Designing a nanobody against a bacterial putative transcriptional regulator

A surface rich in lysine and arginine poses a chemical problem: its long, charged side chains are flexible and well solvated, and a binder must compensate for any water it displaces. The site considered here, on a putative transcriptional regulator from bacteria, mixes such residues with acidic and hydrophobic ones across helices and loops.

The target sequence, possibly one domain of the protein, was: MIKCHLSRLMGERKLKIIDVARGSGVPRHMVAKLYYETAKRIDLETIDRLCRFFNCQVGDLFEYIPEKHTDKQDETNQR

The starting nanobody was: QVQLVESGGGSVQPGESLRLSCQASGRSIRSFYMAWYRQAPGKQRELVARIIRESFINYGDSAWGRFTISRDNTRNTVYLQMTSLNVEDTAVYYCNGERVDDDDDVPAEDYWGRGTQVTVSS

Folding the sequences together gives this model.
């Protein structure tokens, strides 16, 4: 899965959604989707604007997290 | 009402430094986004640097690594320290204050100074 770190970056800097929207030019609703992690798509321009605003790299905004392996837990519960 | 008055502009040679000051009066700038913008002849106004909330700084492309914005809430003043100036930095520099309300339905308020000229020429 892809983890979006926008909420952490904002929390570290004591920023609200409106601060990011006004400062980056990204529409407020898109900032909210990234903050609440409900976005499924993102334009490269939006990534560019956010990286400029935070002075960060793409890898600071998004992290790939490999899927967890839970099959052994289910087998154990069966006995 | 807020009034913003810029000072510290002038003529310098390439490679030199200038420090701009923006004195605010009327209200405390503590709750404002404070920023510097600049406009060269025939160009659009562009962001130089902005302070958001307590201390988050948002730099424009042209200022990266050379300019520093700071704020003294006790003196109600914002500064722009400019170093390694070049001829492309020639512009009128404007102080900007935007009132920010935590209730996002309140209209934003913008205040602008009259600007101070910075000229860099050899």

All structures and outcomes below were computed rather than measured, with each effect judged by comparing predicted complexes. Each step applied several changes to the parent, meaning the best design so far. The changes fell in the nanobody's binding loops: position 33 in CDR1, positions 50 to 58 in CDR2, and positions 98 to 108 in CDR3. Residues belong to the binder unless marked as the target's.

The first step made R53→K/E98→L/D104→P. The starting design had no reliable placement on the target, so the old residues had no assignable contacts. In silico, these changes lowered affinity. The variant could not be placed either, which left no structural explanation for the cost of removing two CDR3 acids and exchanging one base for another.

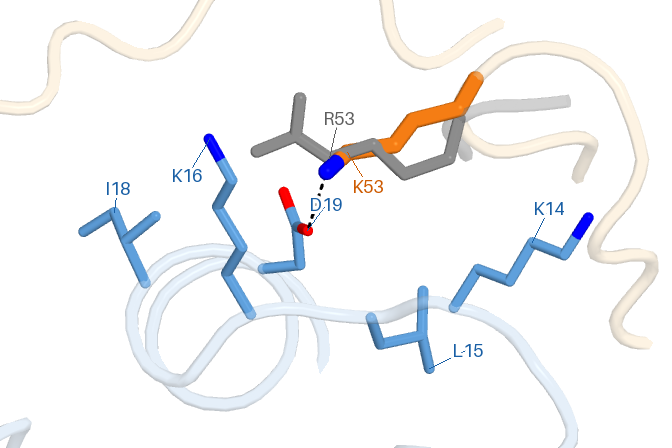
R53→K is shown near target K16 and D19, with the old side chain gray, the new one orange and target residues blue. The close-ups each come from a single predicted structure, whose polar contacts are dashed; the text follows the consensus of the predictions, so the two can differ.

Step two made R53→K/F56→L/R99→Y/D102→S, again at positions with no known partners. Modeling suggested that the binder lost affinity. It had given up an aromatic ring in CDR2 and two charges in CDR3, but without a dependable complex, no single change could be blamed.

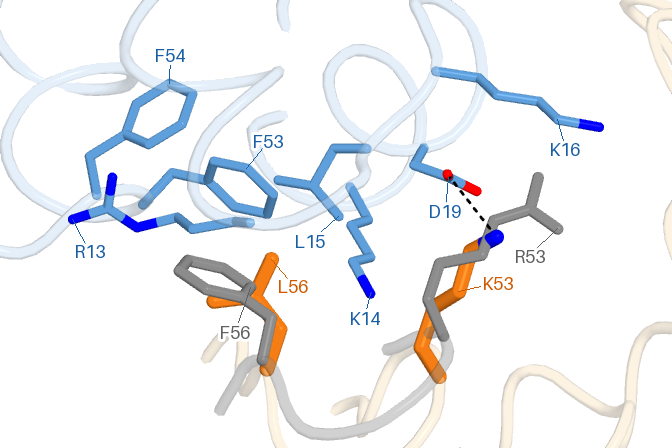
R53→K/F56→L is shown with target L15, D19, F53 and F54.

Step three made Y33→N/R50→Y/V100→G/A108→P, spanning all three loops of the still unplaced parent. The complex was predicted to form less readily. Glycine loosens a backbone and proline restricts it, so CDR3 may have changed shape, though no trustworthy contacts emerged to test that idea.

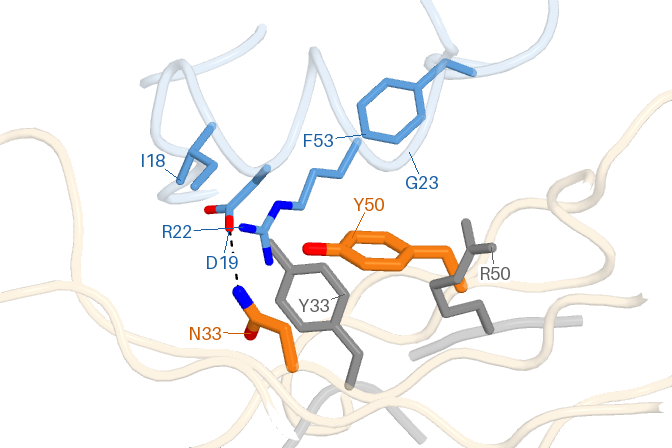
Y33→N/R50→Y is shown with target D19, R22 and G23.

Step four made Y33→H/F56→M, replacing two aromatic residues whose partners were unknown. In silico, affinity fell, and the starting design remained the parent. The variant also lacked a settled position, so contacts could not explain the result.

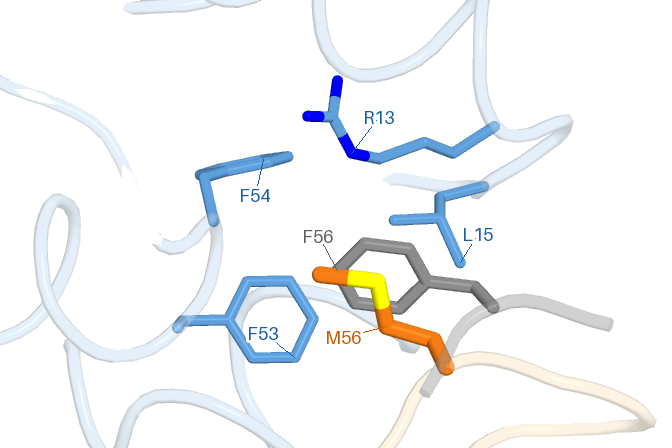
F56→M is shown with target R13, L15, F53 and F54.

Step five made Y33→W/S55→E/F56→Y/D104→E, with no contacts established for the old residues. Modeling suggested a large gain in affinity, and this design became the parent.

A defined interface now appeared. W33 lay against target D19, R22 and G23 on a helix and hydrogen bonded to that aspartate. Y56 nestled against target R13, L15, F53 and F54, hydrogen bonding to the backbone of both phenylalanines. E55 formed a salt bridge with target K14, and E104 with target R28. Aromatics that both cover surface and hydrogen bond, supported by acids that reach basic side chains, plausibly suited this mixed site. The credit belonged to the four changes as a set.

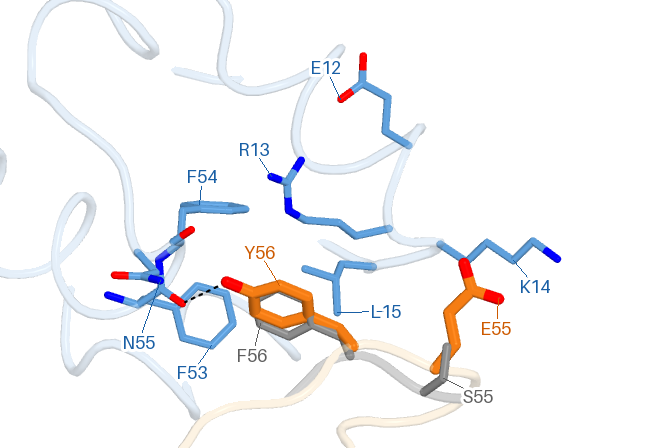
F56→Y/S55→E is shown with target R13, K14, L15, F53 and F54.

Step six made R50→H/E54→D. In the parent, R50 hydrogen bonded to the backbone of target G23, and E54 rested against target K14. The complex was predicted to form far less readily, and the binder lost its defined position. Both replacements were shorter and may have failed to reach their partners.

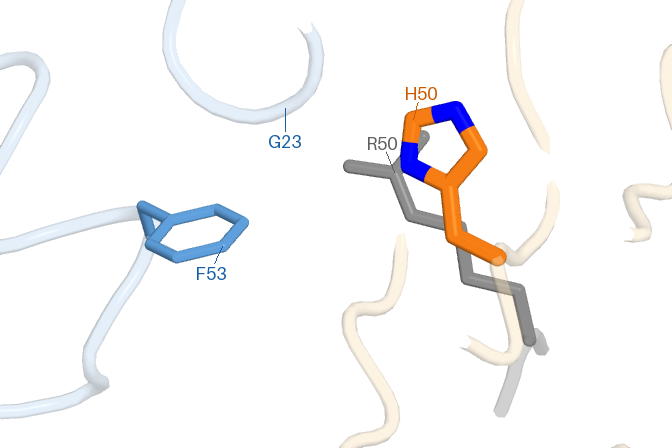
R50→H is shown with target G23 and F53.

Step seven made W33→Y/E55→V/Y56→F/E98→I. W33 and Y56 had supplied packing and hydrogen bonds around target D19 and F53, while E55 and E98 had paired with target K14 and R22. In silico, affinity dropped sharply. No reliable complex remained, probably because keeping aromatic rings could not make up for removing two salt bridges and the Y56 hydroxyl.

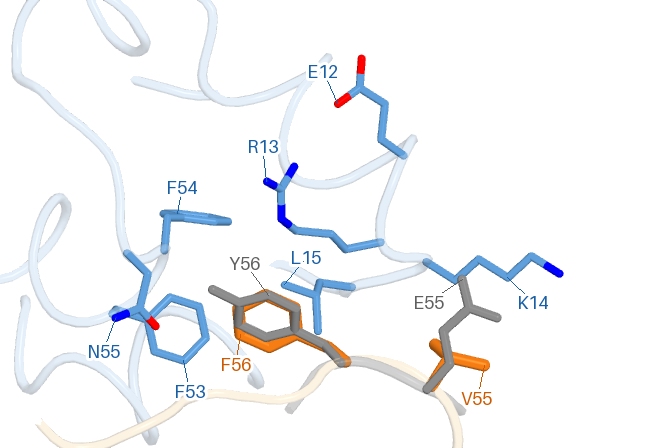
Y56→F/E55→V is shown with target K14, L15, F53 and F54.

Step eight made Y56→L/A108→P. Y56 had occupied the patch around target L15, F53 and F54, whereas A108 only grazed target R22. Modeling suggested that the binder lost much of its affinity, and its placement became uncertain. Leucine offers neither a flat ring nor a hydroxyl, a likely cause, although the proline could also have contributed.

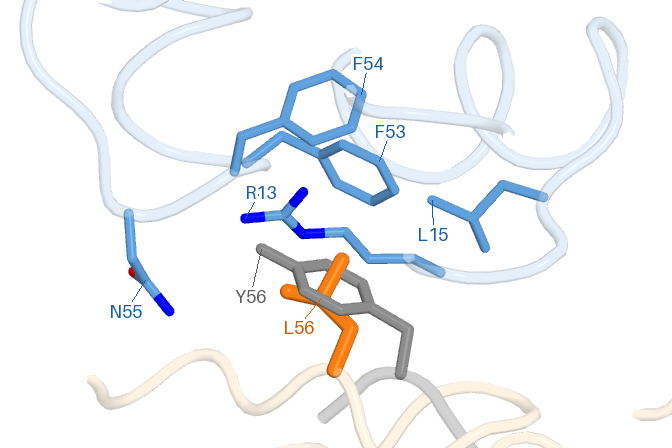
Y56→L is shown with target R13, L15, F53 and F54.

Step nine made E54→D/E104→P. E54 had leaned on target K14, and E104 had formed a salt bridge with target R28. The complex was predicted to form less readily.

P104 still touched target R28 but could not pair with its charge, and D54 had no lasting contact. W33 lost its hydrogen bond to target D19, and R53 its packing against target K16. Elsewhere, N58 gained a hydrogen bond to the backbone of target R52, D61 a salt bridge to that arginine, and the Y59 backbone a hydrogen bond to target N55. These gains apparently did not repay the losses. Because the binder stayed placed with D54, R50→H probably contributed to the larger drop in step six.

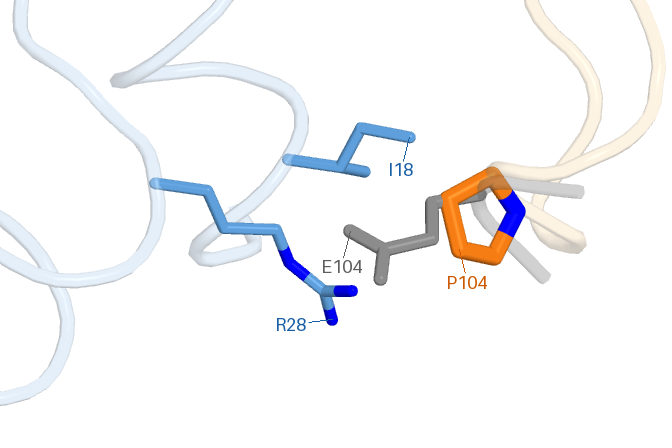
E104→P is shown with target I18 and R28.

Step ten made Y56→I/D101→S/D102→E/E104→D. Y56 had held the target's phenylalanine patch, D101 had brushed target I18, and D102 and E104 had paired with target K16 and R28. In silico, affinity fell steeply, with no dependable arrangement left. Losing the ring at 56 fitted step eight, but the effects of the CDR3 changes could not be separated from it.

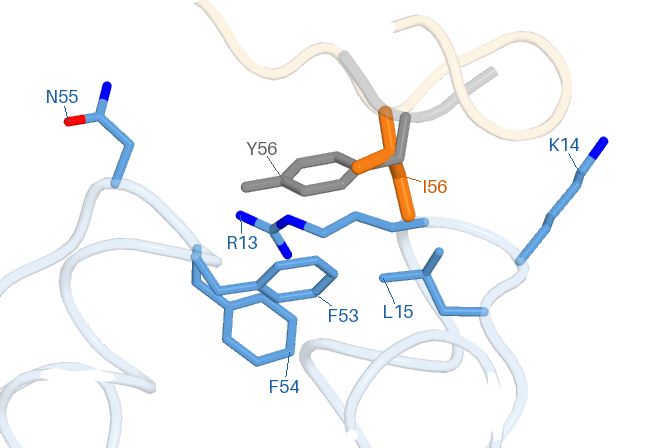
Y56→I is overlaid on the parent's pose beside target L15, F53 and F54.

Step eleven made I52→T/E54→D. I52 had sat against target L15, D19 and F53, and E54 against target K14. Modeling suggested a large loss of affinity, and the binder could no longer be placed. Since step nine carried D54 with a milder outcome, the likely added cost was putting a smaller, polar threonine into a largely hydrophobic contact.

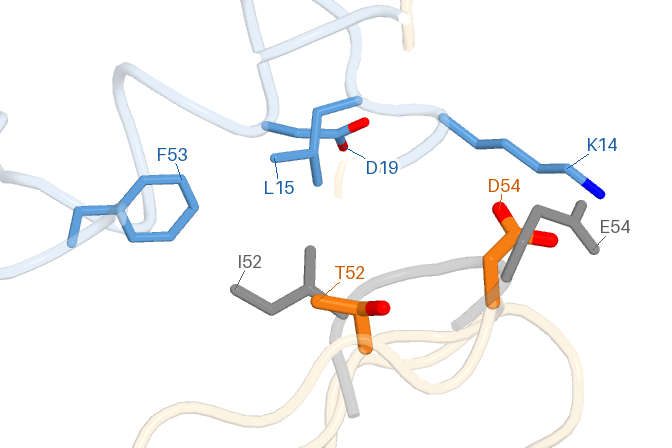
I52→T/E54→D is shown with target K14, L15, D19 and F53.

Step twelve made W33→Y/R50→G/Y56→A/E104→Y. The old residues had engaged target D19, G23, the phenylalanine patch and R28, respectively. The complex was predicted to form far less readily and had no clear geometry. Packing, hydrogen bonding and charge pairing were probably all weakened at once.

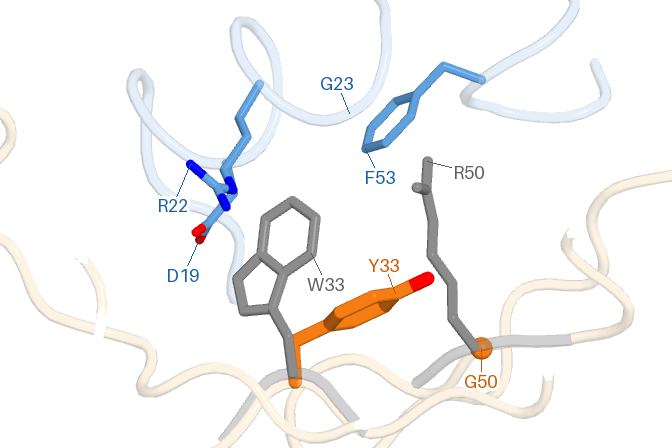
W33→Y/R50→G is overlaid on the parent's pose beside target D19, R22 and G23.

Step thirteen made Y56→F/A108→P. Y56 had combined packing with hydrogen bonds to the target backbone, while A108 lay at the fringe of target R22. In silico, affinity decreased.

F56 kept the packing against target R13, L15, F53 and F54 but lost the hydrogen bonds, and P108 still skimmed target R22. R53 and E55 also stopped packing against target K16 and K14. This variant differed from that of step eight only at position 56, so phenylalanine was predicted to serve better than leucine. The ring seemed to help seat the binder, and the hydroxyl probably added to that, though its loss was not separated from the proline.

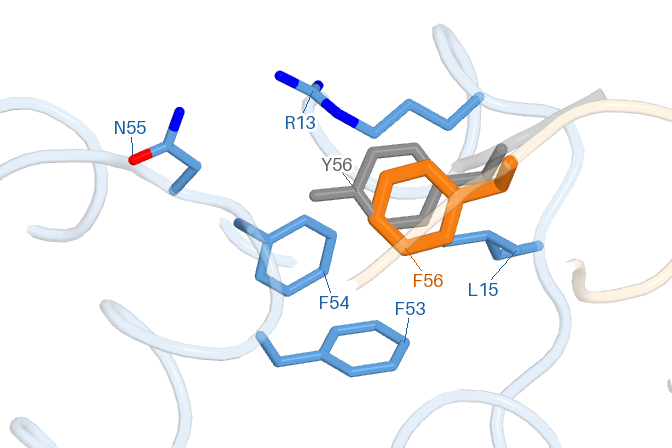
Y56→F is shown with target R13, L15, F53 and F54.

Step fourteen made R53→I/E55→D/D102→V/E104→D. The old residues had formed salt bridges with target D19, K14, K16 and R28, respectively. Modeling suggested that affinity fell greatly, leaving no credible placement. Removing two charges and shortening the reach of two others probably disrupted the network of ion pairs.

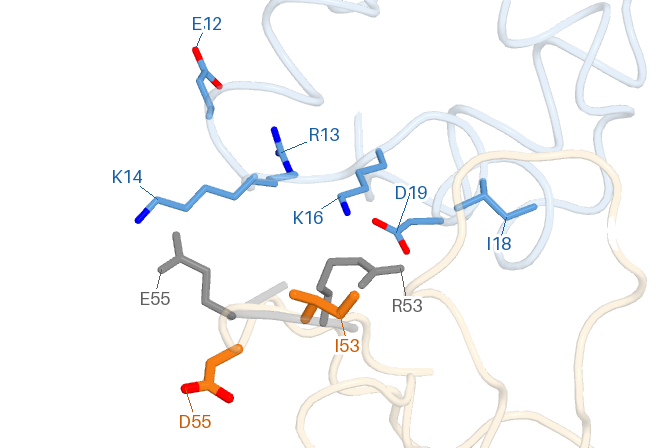
R53→I/E55→D is shown with target K14, K16 and D19.

Step fifteen made W33→N/E55→D/D101→W/D102→Y. W33 had covered the helix around target D19, E55 and D102 had paired with target K14 and K16, and D101 had just reached target I18. The complex was predicted to form much less readily, and its structure was unresolved. New aromatic bulk in CDR3 apparently could not replace the broad ring at 33 and the original acids.

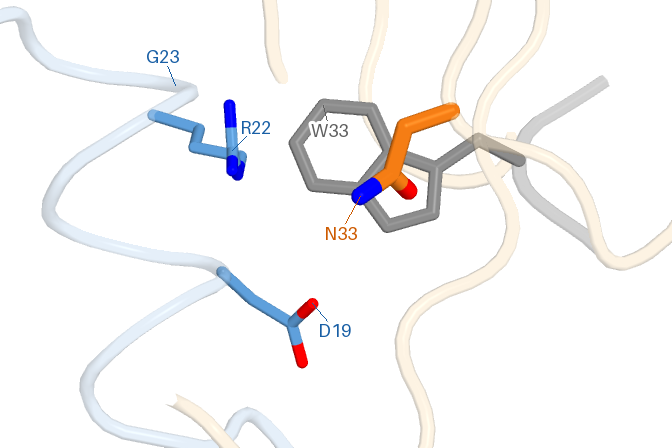
W33→N is shown with target D19, R22 and G23.

Step sixteen made N58→Q/D102→E. N58 had hydrogen bonded to the backbone of target F53, and D102 had packed and formed a salt bridge with target K16. In silico, affinity rose greatly, and this design replaced that of step five as the parent.

Q58 kept the hydrogen bond and added packing against target F53, while E102 kept both interactions with target K16. Each change added one methylene while preserving the polar group, which may have let it reach its partner more comfortably. Only Q58 showed a new contact, but neither change was tried alone.

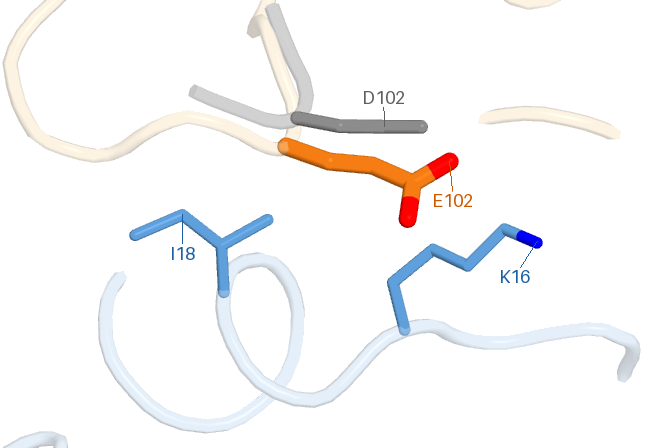
D102→E is shown with target K16 and I18.

Step seventeen made R50→Y/Y56→Q. In this parent, R50 made only glancing contact with target G23, while Y56 retained its packing and backbone hydrogen bonds. Modeling suggested a severe loss of affinity, with no reliable placement. Glutamine can hydrogen bond but has no ring, consistent with a need for an aromatic at 56, although tyrosine at 50 may also have fitted poorly.

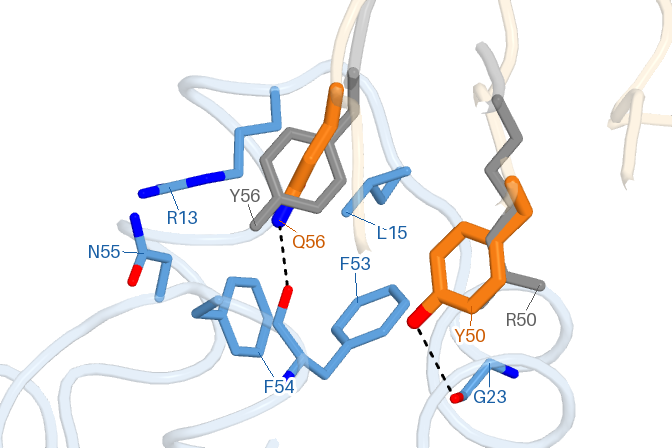
Y56→Q/R50→Y is shown with target L15, G23, F53 and F54.

Step eighteen made R99→K/D101→Y/D105→Y. R99 and D105 had no persistent target contacts, and D101 only brushed target I18. The complex was predicted to form more readily, and this design became the parent. Y101 still only brushed target I18, and K99 and Y105 found no steady partners, so contacts did not explain the gain. An effect on the shape of CDR3 was one possibility.

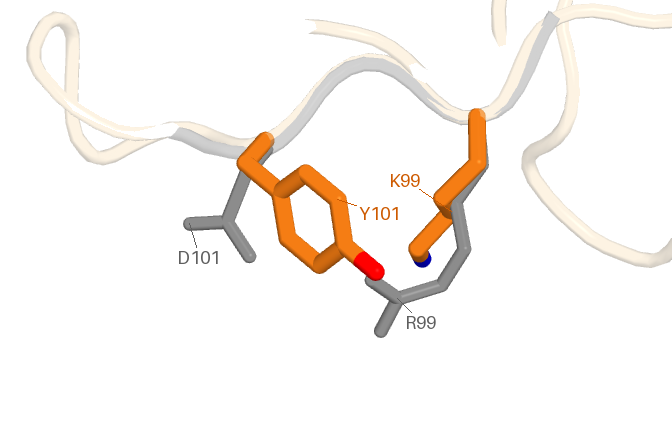
D101→Y/R99→K is shown, with no target residue close enough to be drawn.

Step nineteen made I52→F/R53→K/V100→E/E102→Y. I52 had contacted target L15, D19 and F53, and R53 had paired with target D19. V100 had rested against target I18 and R22, and E102 against target K16. In silico, affinity dropped sharply, and the binder's position became undefined. Crowding at 52 or a charge beside target I18 could have been responsible, but no cause was isolated.

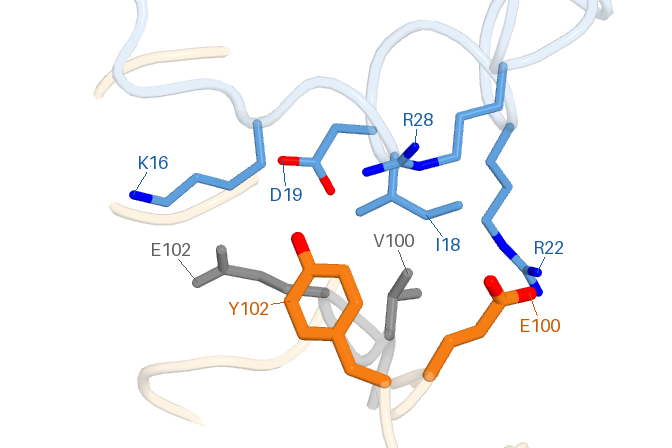
V100→E/E102→Y is overlaid on the parent's pose beside target K16, I18 and R22.

The best design overall was that of step eighteen, with far higher predicted affinity than the start. It carried Y33→W/S55→E/F56→Y/D104→E from step five, N58→Q/D102→E from step sixteen, and its own R99→K/D101→Y/D105→Y.

Its sequence was: QVQLVESGGGSVQPGESLRLSCQASGRSIRSFWMAWYRQAPGKQRELVARIIREEYIQYGDSAWGRFTISRDNTRNTVYLQMTSLNVEDTAVYYCNGEKVYEDEYVPAEDYWGRGTQVTVSS

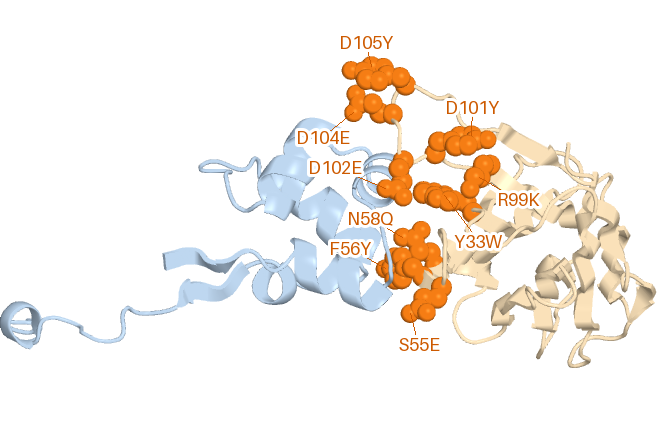
The whole final complex is shown with the target pale blue, the binder pale orange and side chains that differ from the start as orange spheres.

For this target, the predictions favored aromatic and hydrophobic contacts supported by complementary charges. Tryptophan at 33 covered the helix at target D19, R22 and G23. Tyrosine at 56 supplied a ring for the patch around target L15, F53 and F54 and a hydroxyl for the nearby backbone. Isoleucine at 52 and glutamine at 58 shared that patch, and valine at 100 met target I18 and R22. Glutamates at 54 and 55 faced target K14, and those at 98, 102 and 104 faced target R22, K16 and R28, while arginine at 53 paired with target D19.

Because changes always came in groups, most individual preferences remained inferences, with the ring at 56 the best supported. The predictions favored keeping the residues above, along with arginine at 50. They disfavored designs that shrank the ring at 33, removed the ring or hydroxyl at 56, made position 52 polar or bulkier, or shortened or neutralized the acids facing the target's lysines and arginines.